# Antibody mutations at the surface of a host attachment protein

An isoleucine near the end of a helix, gripped by both chains of the starting antibody Fv, marked the site studied on the host attachment protein from Pseudomonadota. All structures and binding effects described here were predicted rather than measured.

Target sequence: MTIIYPHTALIGVADGGGAKFFRNPGQGGSLALQAEGDFQPAHGACNSPAGHRPPGEPSKETQEAAFAKQLANELYRRAHIADFAALVLIADPQTLGQIRPSLHKEVQSRMISEHAKTLIKASIKDIERSLS

Starting Fv: VH: QVQLQQSGAELVKPGASVKLSCTPSGFTIRDGGVQWVKQRPEQGLEWIGRIDPLFGIIKYDPKFQGKATITADTSSNTAYLQLSSLTSEDTAVYYCASRVRKSSSSKLSLYWGQGTTVTVSS VL: DIEMTQSPSSLGVSVGEKVTMSCKSSQNLYEGNNDPNFLAWYQQKPGQSPKLLIYWVSTRFSGVPDRFTGTGSGTDFTLTISSVKAEDLAVYYCQQSNYDSSTFGAGTKLELK

Folding the sequences together gives this model.
Amino acid sequence: MTIIYPHTALIGVADGGGAKFFRNPGQGGSLALQAEGDFQPAHGACNSPAGHRPPGEPSKETQEAAFAKQLANELYRRAHIADFAALVLIADPQTLGQIRPSLHKEVQSRMISEHAKTLIKASIKDIERSLS
Amino acid sequence: QVQLQQSGAELVKPGASVKLSCTPSGFTIRDGGVQWVKQRPEQGLEWIGRIDPLFGIIKYDPKFQGKATITADTSSNTAYLQLSSLTSEDTAVYYCASRVRKSSSSKLSLYWGQGTTVTVSS
Amino acid sequence: DIEMTQSPSSLGVSVGEKVTMSCKSSQNLYEGNNDPNFLAWYQQKPGQSPKLLIYWVSTRFSGVPDRFTGTGSGTDFTLTISSVKAEDLAVYYCQQSNYDSSTFGAGTKLELK
């Protein structure tokens, strides 16, 4: 199966605590990724919006679930304004399993591929090789 | 130069139908989709609906259900707004608009057509 | 069905003044939910198509001067022009949008005093 990575694609590489975004300006859909920036979680804000302190520290699993929702919301914000027409997600299976249920249908419809790989610390060349 | 070219002014009789067109220049309606907006004389903007051909999505404001029909022809790269059973309340300027990112290095672009004036008179 | 209420309907100003105008939604446009509604501001001059100023409540569109600021949350949103220029005389519309529909406010007309 050959996947074409158009110029309108957003490539997201994530784990349970962060994400990096890339674009593909390569001609004819060939891979020549450029970094677009990082997306970091709002580490559960120390206090609630009303200044109410939540009970206890959230677990790692709860923090990862919260990040997955934040990332899904960011992708929805971008999809809504047509910041991308195609989406590629790369993350470990557990992180993908947390993101997928939170994705708005407008984002899901733009998904052209998912890759169950841990590449958050990988170089651009390694990411390109993994998508080839 | 206009990035969304709309069809020319229409003078039509009550009870007739009219079909307005909207054609992007330099991008495809598949990528950005098209929204339609009505503005009666000296009045505000009203959202009519949208079409996203890539996703097979057509949405209407309930007020325009049965009045408006939004279509697209990707082979001619043109979106259409058809208005049926015209009355004086349909006299307005009709705009199309599209959000698109033209290249991976460019920012979001939002284009509006120049508007098409529809005048309904006996 | 979400209604957007803008106030005032018109506003007389002098060049250099700070201007604030309001947009209020009938329902919470909570950002960060699974199905958030989005809020934008448009400028329209006589005889012209609308132009996007602000999206996502507070993000300025490309090329928009920094004198334009959007703020707000929930049901209450504000567009501020820190120092009005003659070229800012226009009607300003807020817009809510989501997957299914979109609604414009009735507009605030900014006029020279």

Numbering runs sequentially along each chain, not by an antibody scheme. Antibody residues are labelled heavy or light, and all others belong to the target. Each candidate was compared with the parent sequence, the best design at that point.

## Light glutamate 31 to tyrosine, asparagine 33 to leucine and aspartate 35 to phenylalanine

Of these CDR-L1 residues, only light Asp35 had steadily engaged the target, hydrogen-bonding to His104. The calculation strongly disfavored the candidate. No reliable pose emerged, perhaps because a polar loop had become too hydrophobic.

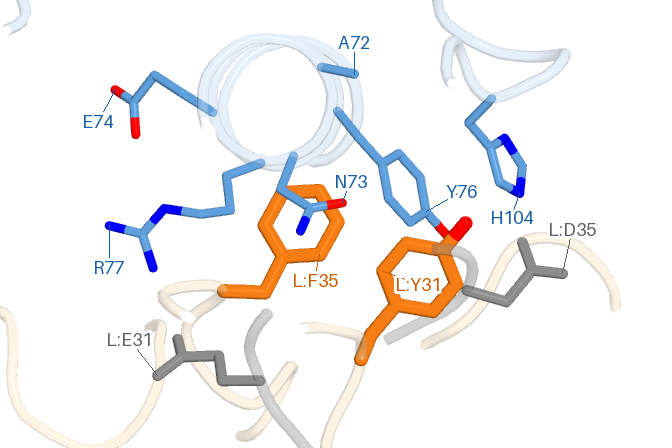
Light glutamate 31 to tyrosine and aspartate 35 to phenylalanine, overlaid on the parent pose near Tyr76 and His104 (old side chains gray, new orange, target blue). Throughout, dashed lines are the polar contacts of just the one model drawn; the description keeps to bonds found in a majority of the models.

## Heavy aspartate 52 to leucine, arginine 99 to lysine and serine 104 to arginine

In CDR-H3, heavy Arg99 had rested against Ile81 and heavy Ser104 against His7, while heavy Asp52 had no steady partner. The candidate scored above the parent sequence and replaced it. The pose shifted: heavy Lys99 hydrogen-bonded to the His80 backbone, heavy Leu52 grazed Glu106 and Arg110, and heavy Arg104 remained free. Lysine may suit the exposed carbonyls of a helix end, although its contribution was not isolated.

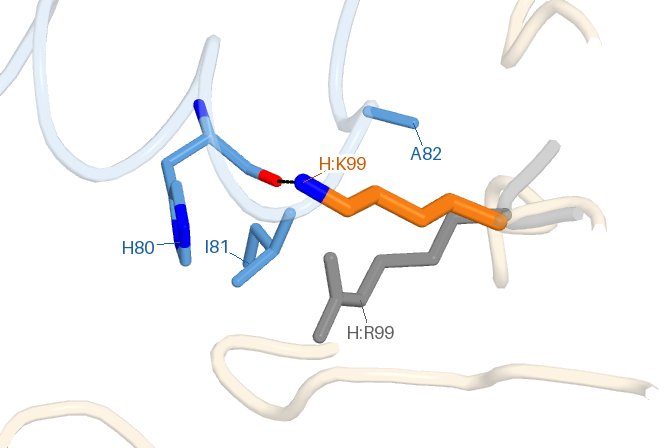
Heavy arginine 99 to lysine, beside His80, Ile81 and Ala82.

## Heavy arginine 30 to threonine, aspartate 31 to glutamate and lysine 99 to histidine; light aspartate 100 to tyrosine

Heavy Arg30 and Lys99 had bonded to the His7 and His80 backbones, heavy Asp31 had touched Ala85, and light Asp100 had paired with Lys105. The mutations were predicted to be very harmful. The complex became uncertain, plausibly because several polar anchors were removed together.

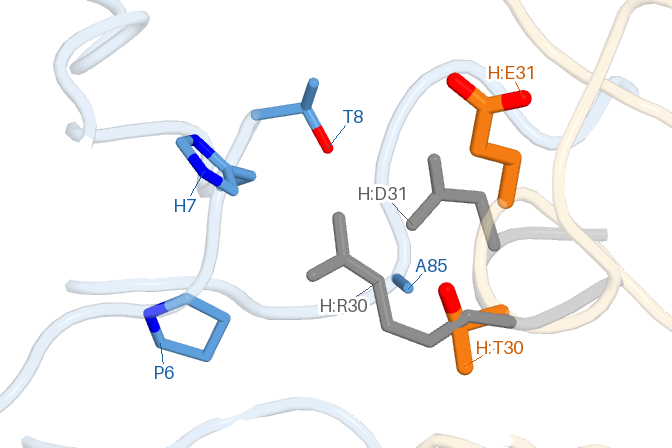
Heavy aspartate 31 to glutamate and arginine 30 to threonine, overlaid near His7 and Ala85.

## Heavy leucine 52 to alanine and phenylalanine 55 to tryptophan; light tyrosine 99 to aspartate

Heavy Leu52 had grazed Glu106 and Arg110, heavy Phe55 had covered Ala86, Arg110 and Ile112, and light Tyr99 had lain along Lys105, Glu106 and Ser109. This candidate scored far below the parent sequence. It could not be placed reliably, so repulsion between light Asp99 and Glu106 remained conjecture.

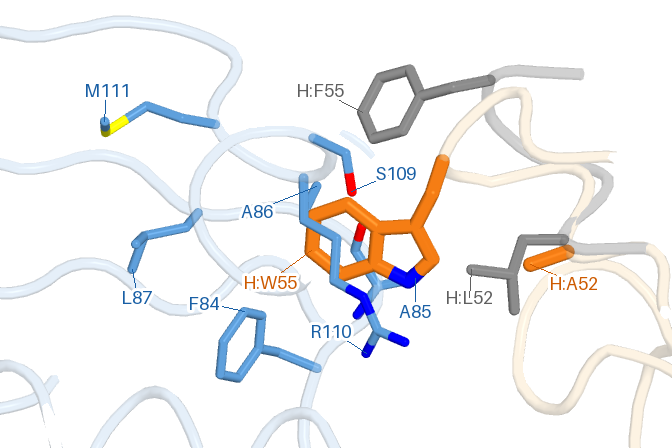
Heavy phenylalanine 55 to tryptophan and leucine 52 to alanine, overlaid near Ala86 and Arg110.

## Heavy arginine 101 to phenylalanine and arginine 104 to lysine

Heavy Arg101 had contacted Thr8, Ala82 and Asp83, close to the like-charged Arg23, while heavy Arg104 had been unengaged. The pair was heavily disfavored. Heavy Phe101 met His7, Thr8, Asp83 and Phe84, heavy Lys104 stayed free, and heavy Arg30 lost its His7 bond. A positive charge near Asp83 may have mattered more than relief from Arg23.

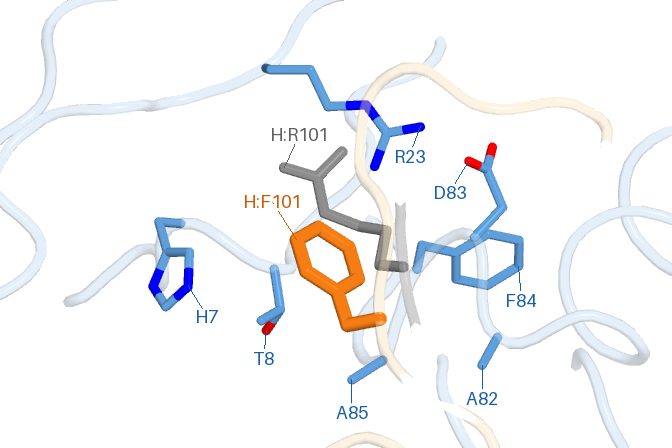
Heavy arginine 101 to phenylalanine, among His7, Thr8, Asp83 and Phe84.

## Heavy aspartate 31 to asparagine, arginine 101 to proline and leucine 108 to phenylalanine; light tyrosine 55 to arginine

Heavy Asp31 had touched Ala85, heavy Arg101 had lain against Asp83, and heavy Leu108 had met Ile81, which light Tyr55 brushed. The calculation predicted great harm. No dependable pose remained; proline may have distorted CDR-H3, or phenylalanine crowded Ile81.

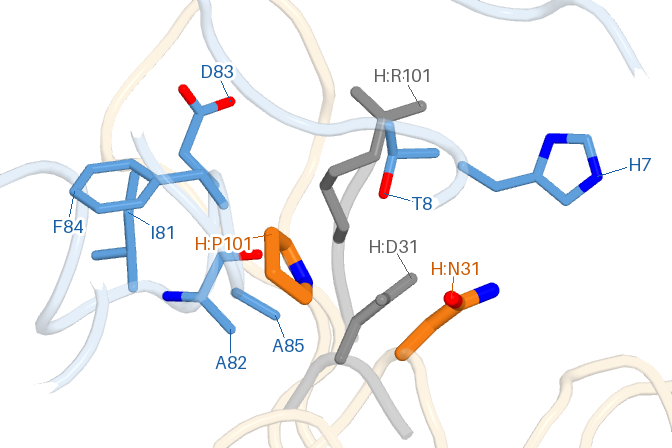
Heavy arginine 101 to proline and aspartate 31 to asparagine, overlaid near Thr8, Asp83 and Ala85.

## Heavy leucine 54 to serine, arginine 101 to glutamine and serine 105 to valine; light asparagine 33 to isoleucine

Heavy Leu54 had covered Pro6 and Ala85, and heavy Arg101 had adjoined Asp83. Heavy Ser105 had skimmed Ile81 and Asp83, as light Asn33 had Lys69 and Asn73. The candidate scored far lower. Its placement was unresolved, possibly reflecting the loss of both nonpolar packing and charge.

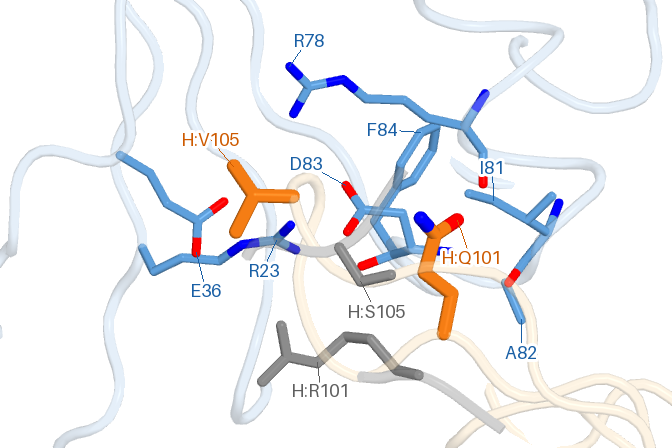
Heavy arginine 101 to glutamine and serine 105 to valine, overlaid near Arg23, Ile81 and Asp83.

## Heavy leucine 54 to phenylalanine, phenylalanine 55 to glutamine and serine 106 to isoleucine; light aspartate 35 to serine

In CDR-H2, heavy Leu54 and Phe55 had spanned Pro6, Ala85, Ala86, Arg110 and Ile112. Heavy Ser106 had grazed Ile81, and light Asp35 no longer had a partner. Favored by the calculation, this candidate became the parent sequence.

Heavy Phe54 covered Pro6, Ala85 and Ala86, while heavy Gln55 bonded to the Ala85 backbone and leaned on Arg110. Heavy Ile106 and light Ser35 made only glancing contacts. A ring over small nonpolar residues, beside an amide reaching backbone, offered a plausible explanation, although credit belonged to the whole set.

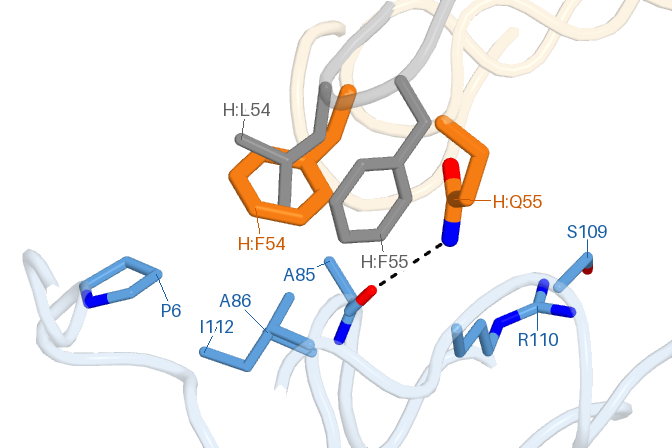
Heavy phenylalanine 55 to glutamine and leucine 54 to phenylalanine, beside Pro6, Ala85 and Arg110.

## Heavy arginine 101 to glutamate and leucine 108 to valine; light asparagine 33 to glutamate and phenylalanine 38 to serine

Heavy Arg101 had by now formed salt bridges with Glu36 and Asp83, and heavy Leu108 still met Ile81. Light Phe38 had covered Tyr76, Arg77 and His80, with light Asn33 skimming Lys69 and Asn73. The set was strongly disfavored. No credible pose was found, consistent with charge reversal beside two acids and lost aromatic packing.

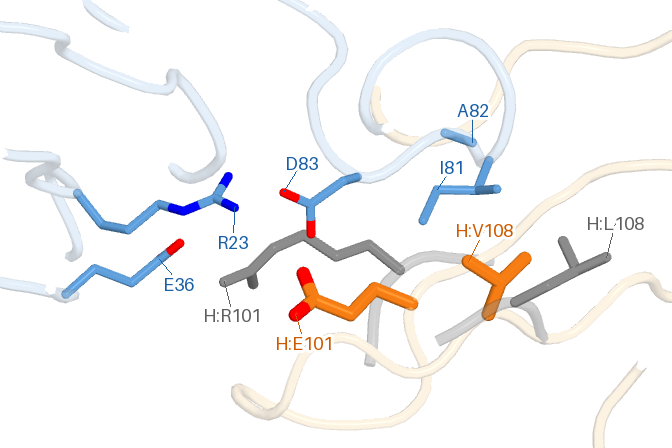
Heavy arginine 101 to glutamate and leucine 108 to valine, overlaid near Glu36, Ile81 and Asp83.

## Heavy arginine 50 to lysine and lysine 99 to serine; light serine 97 to lysine

Heavy Arg50 had paired with Glu106, heavy Lys99 had engaged the His80 backbone and Ile81, and light Ser97 had brushed His80. The candidate scored below the parent sequence. All three replacements only grazed the target, suggesting that the shorter heavy-chain side chains could not sustain the salt bridge and hydrogen bond.

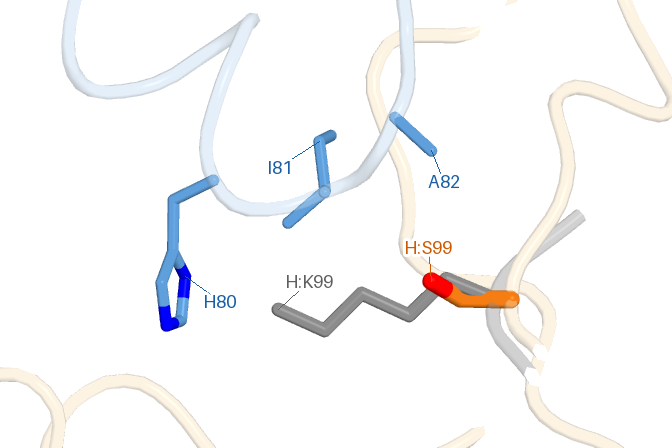
Heavy lysine 99 to serine, beside His80, Ile81 and Ala82.

## Light asparagine 33 to tyrosine, phenylalanine 38 to tryptophan and asparagine 98 to glycine

Light Asn33 had skimmed Lys69 and Asn73, light Phe38 had covered Tyr76, Arg77 and His80, and the light Asn98 backbone had bonded to Tyr76. These mutations were predicted to be severely harmful. The pose was indeterminate; larger rings may have crowded the helix, or glycine loosened CDR-L3.

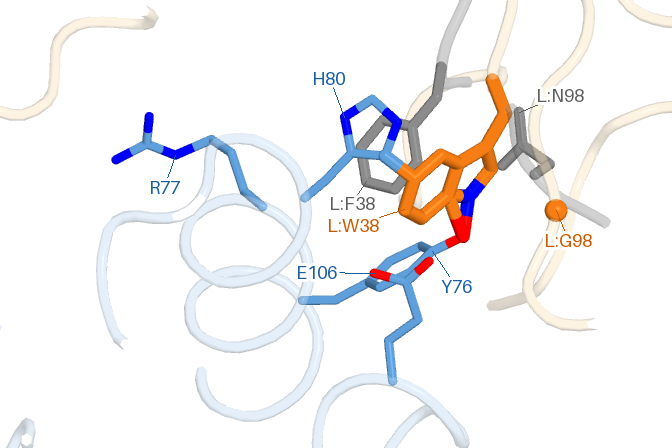
Light phenylalanine 38 to tryptophan and asparagine 98 to glycine, overlaid near Tyr76, Arg77 and His80.

## Heavy glycine 33 to serine and phenylalanine 54 to alanine; light serine 35 to aspartate

Heavy Gly33 had been unengaged, heavy Phe54 had covered Pro6, Ala85 and Ala86, and light Ser35 had grazed Asn73. The candidate scored about level with the parent sequence, which was retained. In a shifted pose, neither heavy-chain replacement made steady contact, but light Asp35 bonded to His104 and paired with Lys105, perhaps offsetting the lost packing.

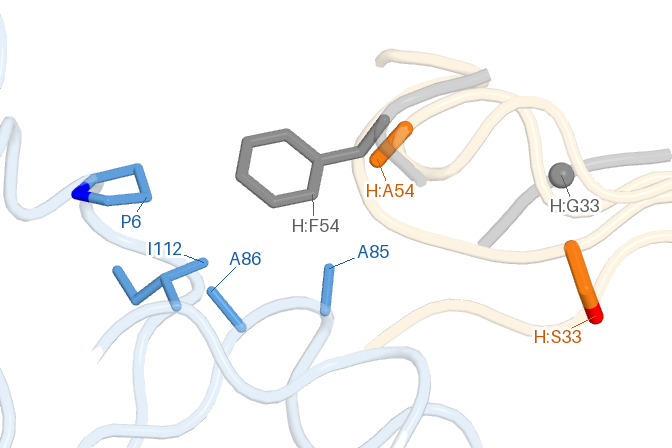
Heavy phenylalanine 54 to alanine and glycine 33 to serine, with Pro6, Ala85 and Ala86.

## Heavy glycine 33 to serine and glutamine 55 to asparagine

Heavy Gly33 had lacked a partner, whereas heavy Gln55 had engaged the Ala85 backbone and Arg110. The calculation favored the pair, which was carried forward. Heavy Asn55 bonded instead to the Ser109 backbone, and heavy Ser33 brushed Ala82. Heavy Leu52 settled against Arg110, heavy Lys99 gained a bond to His80, and heavy Asp31 switched its bond from Thr8 to His7. The shorter amide may have let the loops seat better, although neither mutation was tested alone.

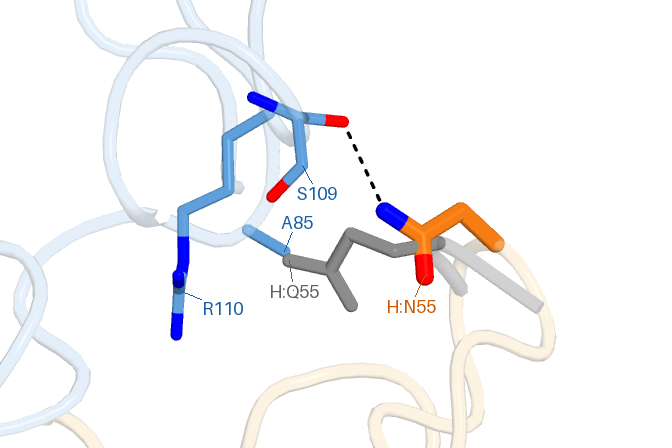
Heavy glutamine 55 to asparagine, beside Ala85, Ser109 and Arg110.

## Heavy arginine 101 to tyrosine and leucine 108 to aspartate

Heavy Arg101 had bridged Glu36 and Asp83, and heavy Leu108 had rested on Ile81. The changes were predicted to be harmful. Heavy Tyr101 kept the backbone bond to Ala82 and contacted His7, Thr8, Arg23 and Asp83, while heavy Asp108 disengaged. Aromatic contact apparently could not replace the salt bridges and leucine packing together.

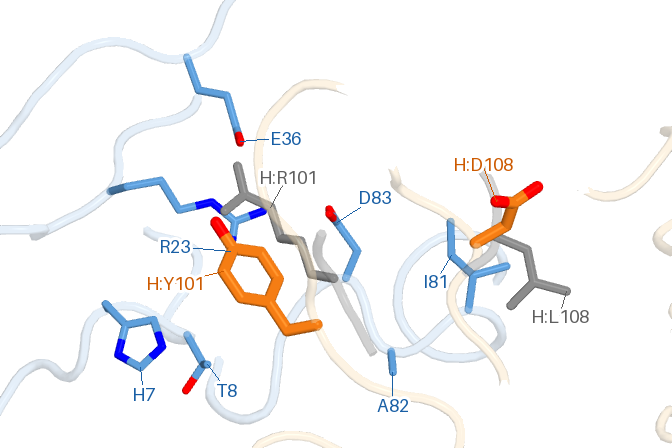
Heavy arginine 101 to tyrosine and leucine 108 to aspartate, with Glu36, Ile81 and Asp83.

## Heavy leucine 52 to isoleucine, lysine 59 to threonine and arginine 104 to leucine; light tyrosine 55 to tryptophan

Heavy Leu52 had met Arg110, heavy Lys59 had paired with Glu106, heavy Arg104 had bonded to the Ala35 backbone, and light Tyr55, in the framework, had touched Ile81. This candidate was disfavored. Light Trp55 still reached Ile81, but the mutated heavy-chain positions loosened or lost their contacts, which probably explained the decline.

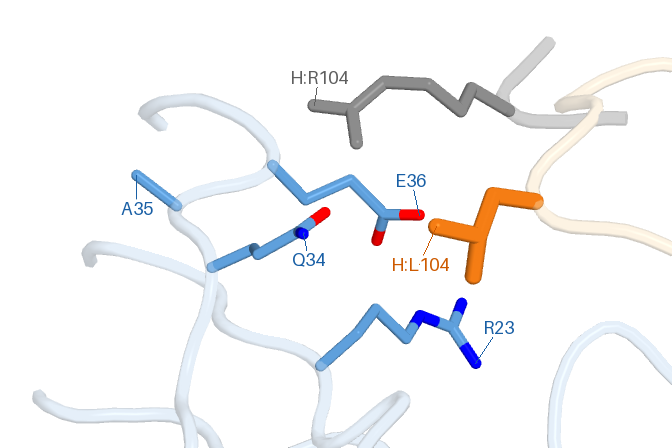
Heavy arginine 104 to leucine, beside Arg23, Gln34, Ala35 and Glu36.

## Heavy glycine 32 to glutamate, leucine 52 to tyrosine, isoleucine 106 to phenylalanine and leucine 108 to asparagine

Heavy Gly32 had grazed Ala82, and the others had lain against Arg110, Arg78 and Ile81, respectively. The candidate scored far below the parent sequence. Without a trustworthy pose, crowding by the larger side chains could only be suspected.

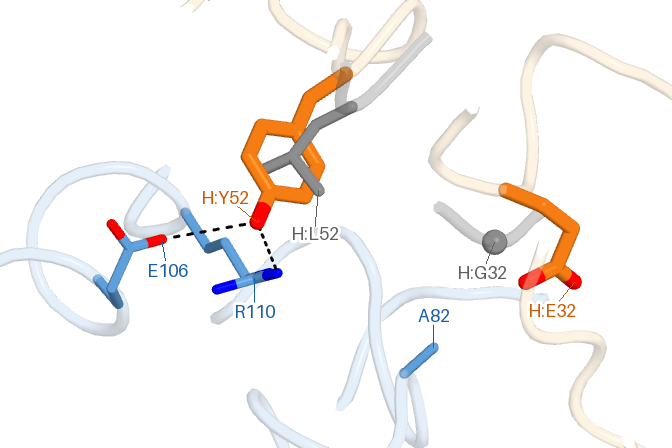
Heavy leucine 52 to tyrosine and glycine 32 to glutamate, overlaid near Ala82, Glu106 and Arg110.

## Light asparagine 33 to serine and proline 36 to leucine

Light Asn33 had brushed Lys69, and light Pro36 had covered Asn73, Tyr76 and Arg77. The pair was predicted to be roughly harmless but was not adopted. Light Leu36 reached the same residues and light Ser33 stayed peripheral, suggesting that either nonpolar side chain suited light position 36.

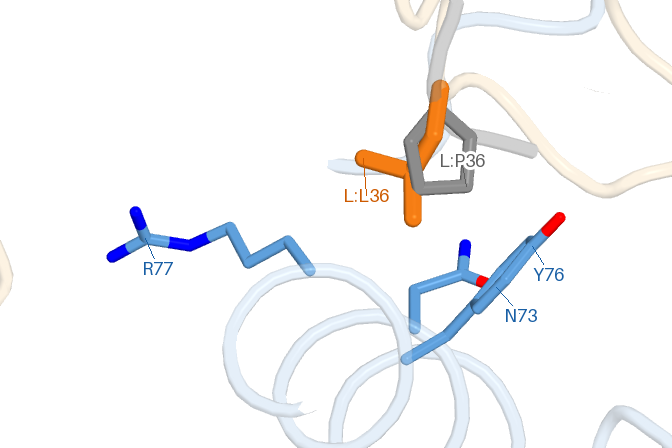
Light proline 36 to leucine, against Asn73, Tyr76 and Arg77.

## The resulting design

The best design scored far above the start, with a confidently predicted interface. It carried heavy Ser33, Leu52, Phe54, Asn55, Lys99, Arg104 and Ile106, together with light Ser35.

Final Fv: VH: QVQLQQSGAELVKPGASVKLSCTPSGFTIRDGSVQWVKQRPEQGLEWIGRILPFNGIIKYDPKFQGKATITADTSSNTAYLQLSSLTSEDTAVYYCASKVRKSRSIKLSLYWGQGTTVTVSS VL: DIEMTQSPSSLGVSVGEKVTMSCKSSQNLYEGNNSPNFLAWYQQKPGQSPKLLIYWVSTRFSGVPDRFTGTGSGTDFTLTISSVKAEDLAVYYCQQSNYDSSTFGAGTKLELK

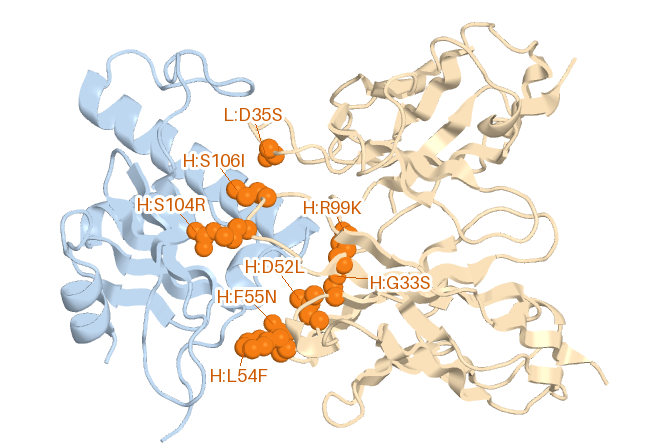
The final complex, with the target pale blue, the antibody pale orange and mutated side chains as orange spheres.

The predictions favored nonpolar and aromatic cover along the helix from Tyr76 to Ile81, supplied by heavy Ile106 and Leu108 and by light Pro36, Phe38, Tyr55 and Trp56. Around it they favored complementary polar groups: heavy Lys99 at His80, heavy Arg101 at Glu36 and Asp83, heavy Arg50 and Lys59 at Glu106, and light Asp100 at Lys105. In CDR-H2, the preferred arrangement set a short, backbone-bonding amide at heavy 55 beside nonpolar residues at heavy 52 and 54.

Because mutations came in groups, the cautions applied to combinations. The calculation disfavored every candidate that replaced heavy Arg101, heavy Leu108 or light Phe38, or that put a bulky hydrophobic residue at light 33.